Engineer: How does a nanobody grip helices that mix greasy side chains with acidic and polar ones? The site belongs to a bacterial polymerase beta nucleotidyltransferase domain-containing protein.

The target sequence is MNKIIYLISTHINIFELFTEVYIFGSIVKNSEFPNDIDLLLVYEEYTKEIENEKNIIDEFLATLFKLEIDITLLSEKELMQTNFLEKISFNYQKLK

The starting nanobody, numbered sequentially rather than by an antibody scheme, is QVQLQESGGGLVQAGGSLRLSCAASGSNLSTANAGWYRQAPGKQREFVAISSISQIKSAGSVKGRFTISRDNAKNTVYLQMNSLEPEDTAVYYCNVAANFRAYWGQGTQVTVSA

Analyst: It has to cover target residues such as I56 and F60 while accommodating H11, E16 and E59. All structures and binding effects here are computed, and only experiments could confirm them. Each variant is compared with the reference, the best design so far.

Engineer: What about S58R with N95F? Binder S58 only grazes target E16, and N95 grazes target H11.

Analyst: The predicted loss is large, and no reliable pose emerges. Both replacements are bulky, so crowding is plausible, but their effects cannot be separated.

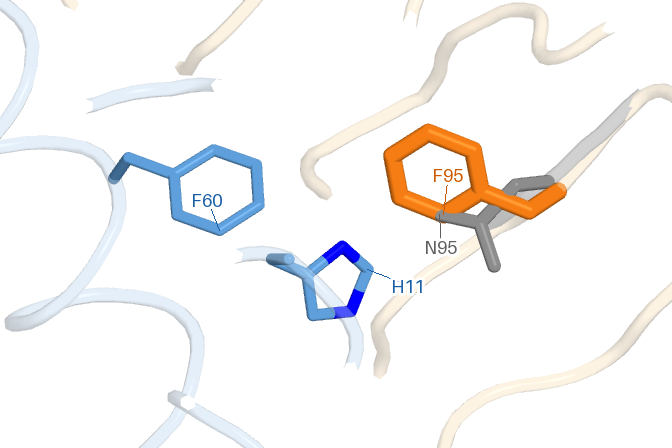
N95F is overlaid on the earlier pose near H11 and F60, with the old side chain gray, the new one orange and target residues blue. Each close-up shows one of several predicted models, with close polar atoms joined by dashes; some don't hold up in repeat predictions, and the text doesn't count them.

Engineer: And K57E with R101Y? K57 lies against target I56 and forms salt bridges with E16 and E53, while R101 brushes target L64.

Analyst: Computed binding goes down, with no trustworthy pose. An acid facing two acids could repel them, though R101Y may contribute.

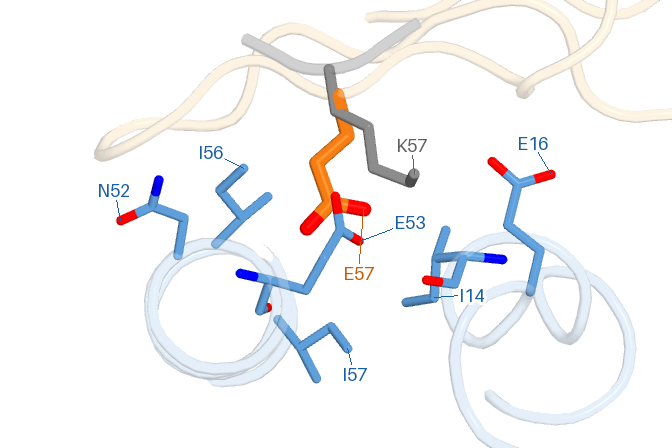
K57E is overlaid on the earlier pose near target E16, E53 and I56.

Engineer: Next come N33S, S54A and S58T. N33 touches target F60 and T63 and hydrogen-bonds to the F60 backbone. S54 bonds to target E59 through both backbone and side chain, and S58 skims E16.

Analyst: Together they are predicted to impair binding severely, and the pose is uncertain. Alanine lacks serine's hydroxyl, one possible cause among several.

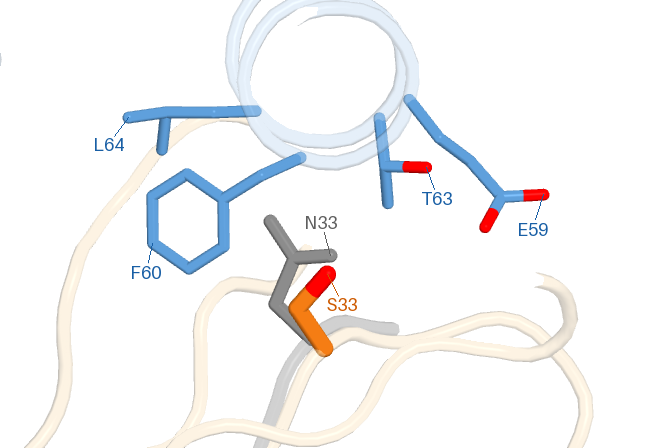
N33S is overlaid on the earlier pose near target F60 and T63.

Engineer: What of N33A, S54L and F100M? Besides those N33 and S54 contacts, F100 rests on target I4 and F65 and shares a backbone hydrogen bond with L64.

Analyst: The predicted effect is negative. No dependable pose explains it, although the hydroxyl at 54 is again missing.

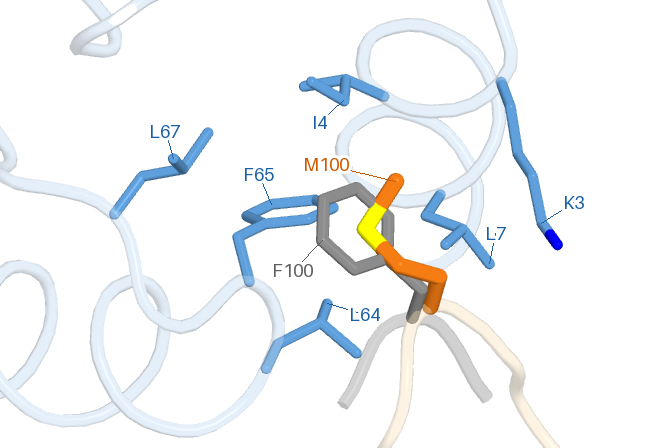
F100M is shown with target I4, L64 and F65.

Engineer: Suppose N33A comes with I53L and Q55N. Binder I53 barely reaches target E59 and T63, while Q55 touches target N55 and I56 and bonds to that asparagine's backbone.

Analyst: Computed binding goes up, and this becomes the reference. A33 keeps only the F60 contact, and L53 stays peripheral. Binder N55 still touches I56 and now bonds to E59 through backbone and side chain. Elsewhere, binder R45 bonds to target N13, F47 reaches target I14, and N95 replaces Y37 as the partner of H11. The shorter amide may suit E59, but no mutation earns credit alone.

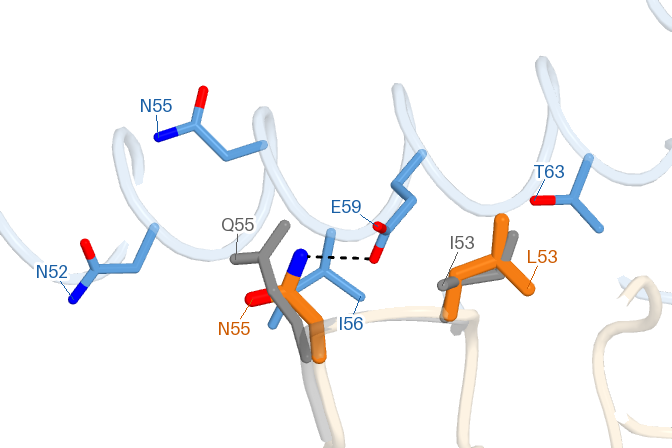
Q55N and I53L are shown with target N55, I56, E59 and T63.

Engineer: From there, S52K with F100Q? S52 hydrogen-bonds to target E59. F100 now contacts target I4, F65 and L67, with backbone bonds to K3 and L64.

Analyst: That pair is predicted to be very harmful and yields no convincing pose. Lysine may not fit despite the nearby acid, or glutamine may be too polar for the greasy patch.

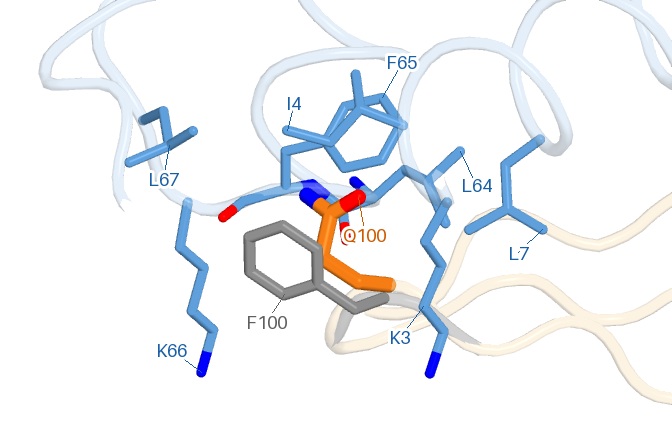
F100Q is overlaid on the earlier pose near target I4, F65 and L67.

Engineer: What does S54G do alone, given serine's two bonds to target E59?

Analyst: It gives a predicted loss. The backbone bond survives and binder N55 gains contact with E59, but the side-chain bond disappears. The hydroxyl probably matters, which fits the alanine and leucine variants too.

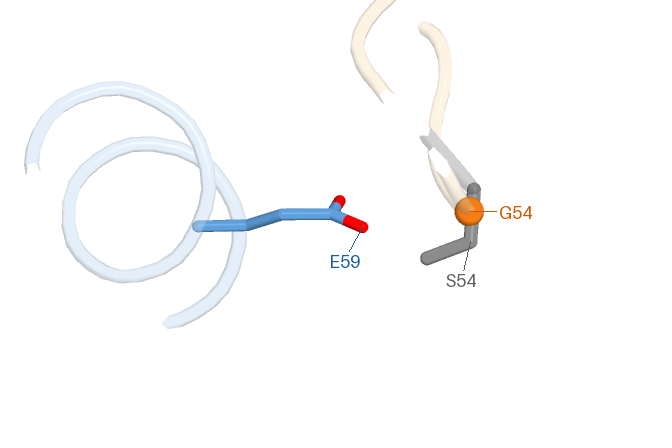
S54G is shown with target E59.

Engineer: And F100G, at the ring covering target I4, F65 and L67?

Analyst: Computed binding drops. Of that residue's contacts, only the backbone bond to L64 remains, suggesting that the patch needs a side chain to cover it.

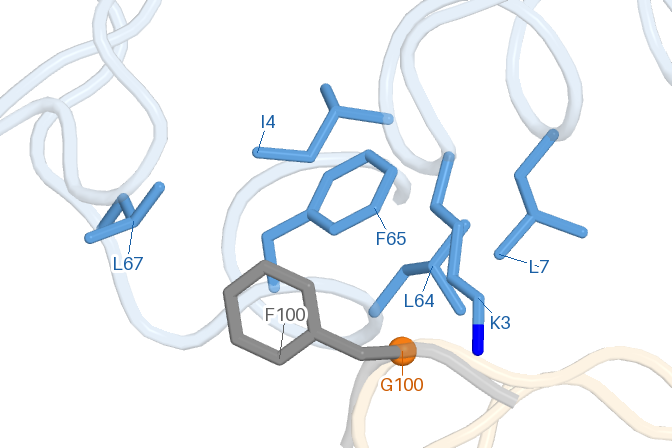
F100G is shown with target I4, L64, F65 and L67.

Engineer: Binder A97 sits against target F60. How does A97N fare?

Analyst: It is predicted to impair binding. N97 touches F60 and L64 and bonds to target H11, but binder N95 loses its H11 bond and F47 leaves E16. The new amide may simply displace a better partner.

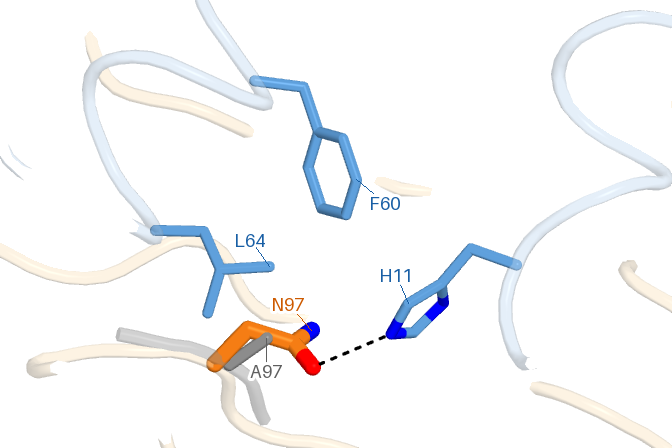
A97N is shown with target H11, F60 and L64.

Engineer: What happens with N95L, where the asparagine bonds to target H11?

Analyst: Computed binding falls sharply, leaving no credible pose. Leucine is similar in size but cannot make that bond, so polarity probably matters here.

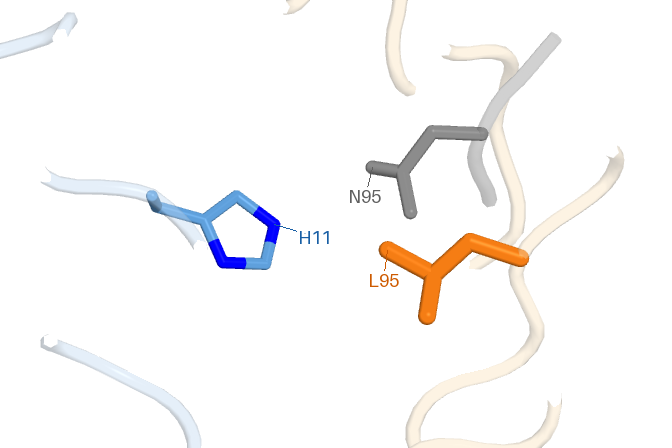
N95L is shown with target H11.

Engineer: Now S52D with F100M? S52 bonds to target E59, and F100 covers I4, F65 and L67.

Analyst: The predicted effect is positive, making this the reference. D52 bonds to target T63 and the F60 backbone, although its charge sits near E59. M100 keeps both backbone bonds and packs against K3, I4 and F65. The new bonds may outweigh repulsion, or flexible methionine may fit better; neither mutation is isolated.

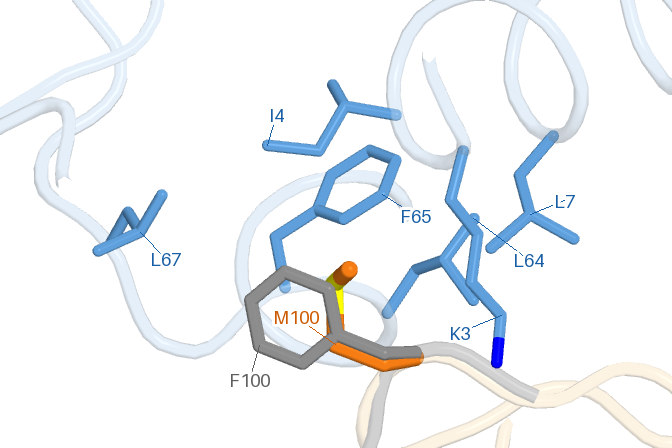
F100M is shown with target K3, I4, L64 and F65.

Engineer: What about S58K alone? That serine hardly touches target E16.

Analyst: A large predicted loss follows, without a reliable pose. The contacts don't explain it. Since the arginine and threonine variants also fared badly, serine might support the nanobody's local shape.

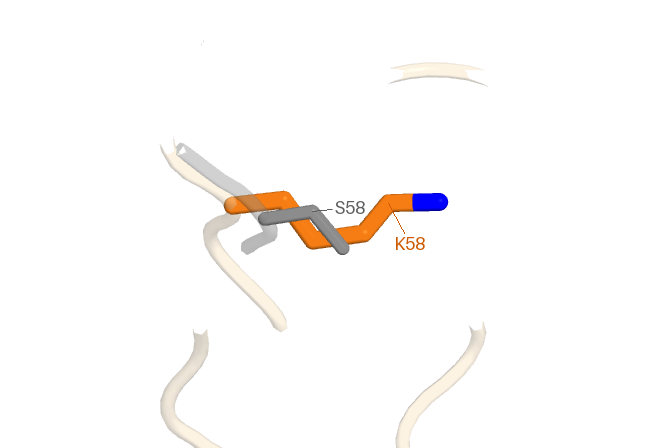
S58K is overlaid on the earlier pose, with no target residue close enough to draw.

Engineer: Consider S54N, N95Q and A102Q. S54 bonds to target E59, N95 bonds to H11, and A102 skims target L7 and H11.

Analyst: The set is predicted to be strongly harmful, and its placement is unresolved. All three grow, so hydrogen bonding here may need the right reach as well as polarity, though the cause isn't isolated.

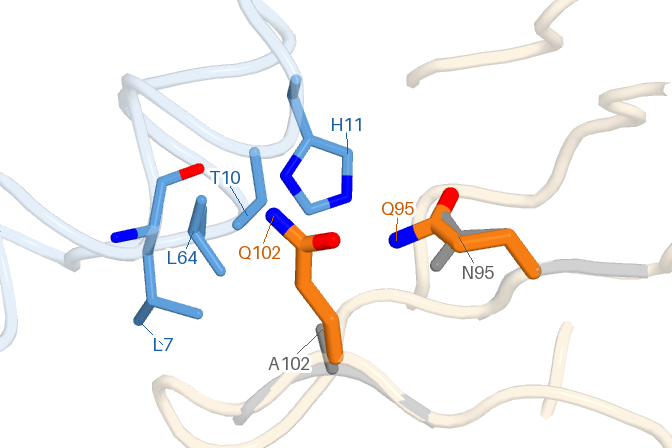
A102Q and N95Q are overlaid on the earlier pose near target L7, T10 and H11.

Engineer: And D52L? The aspartate bonds to target T63 and the F60 backbone, close to E59.

Analyst: It is predicted to improve binding and becomes the reference. L52 nestles against target I56, E59 and F60, and the backbone of binder L53 gains a bond to E59. Nonpolar contact and relief from repulsion probably outweigh the lost bonds.

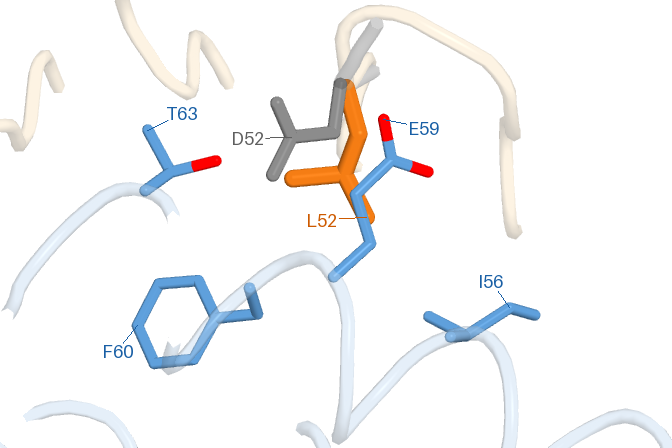
D52L is shown with target I56, E59, F60 and T63.

Engineer: How about N99D? Its backbone currently pairs with those of target T63 and L64.

Analyst: It is predicted to be harmless, with no clear gain, so the reference stays. D99 forms a salt bridge with target K66 but loses the L64 bond, and the two may cancel.

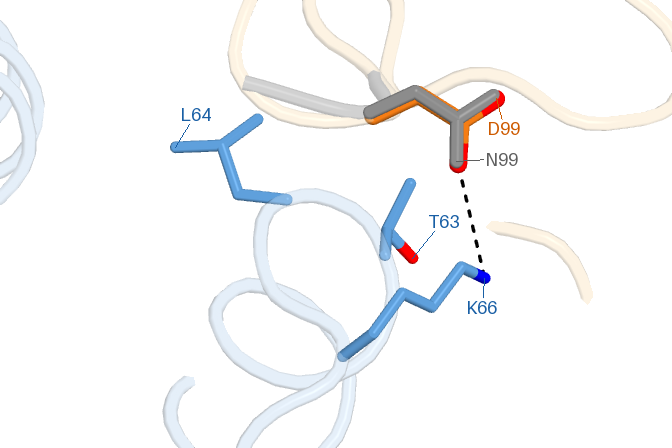
N99D is shown with target T63, L64 and K66.

Engineer: What of A33Q with N99I? A33 touches target F60, and N99 makes those backbone bonds.

Analyst: Computed binding goes down steeply, with no dependable pose. Glutamine could crowd F60, or branched isoleucine could disturb the backbone pairing.

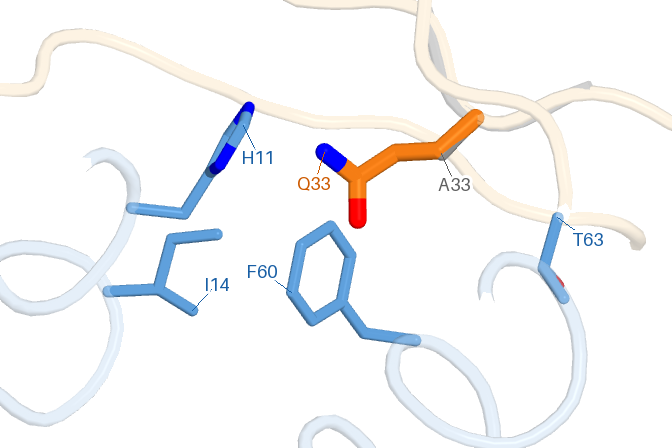
A33Q is overlaid on the earlier pose near target H11, I14, F60 and T63.

Engineer: Which design comes out best?

Analyst: The one carrying N33A, S52L, I53L, Q55N and F100M. Its predicted gain over the start is large, and its modelled interface is moderately confident.

Its sequence is QVQLQESGGGLVQAGGSLRLSCAASGSNLSTAAAGWYRQAPGKQREFVAISLLSNIKSAGSVKGRFTISRDNAKNTVYLQMNSLEPEDTAVYYCNVAANMRAYWGQGTQVTVSA

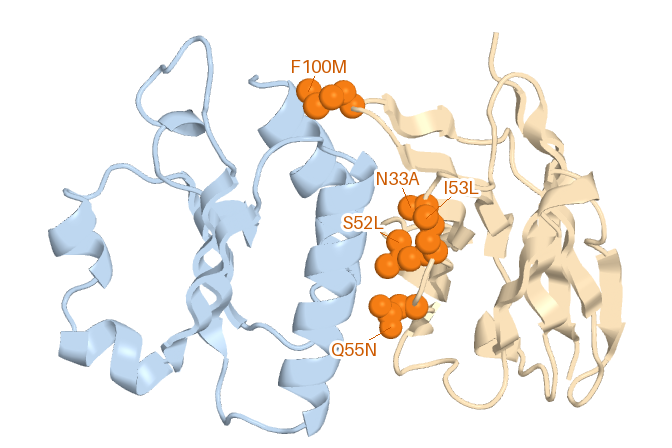
The final complex shows the target in pale blue, the binder in pale orange and the changed side chains as orange spheres.

Engineer: So what does this target want?

Analyst: The predictions favor nonpolar cover with well-placed polar partners. Binder L52, I50 and a small A33 meet target F60, F47 rests on target I14, and a sizeable hydrophobic residue at 100 covers target I4 and F65. Target E59 takes hydrogen bonds from the binder backbone at 53 to 55 and from the short side chains of S54 and N55. Binder K57 complements target E16 and E53, N95 serves H11, and position 99 pairs with the target backbone as asparagine or aspartate.

The predictions argue against dropping the hydroxyl at 54, stripping the side chain at 100, putting a hydrophobe at 95, or adding an amide at 97. They also prefer leucine to an acid at 52, and serine at 58 despite its faint contact.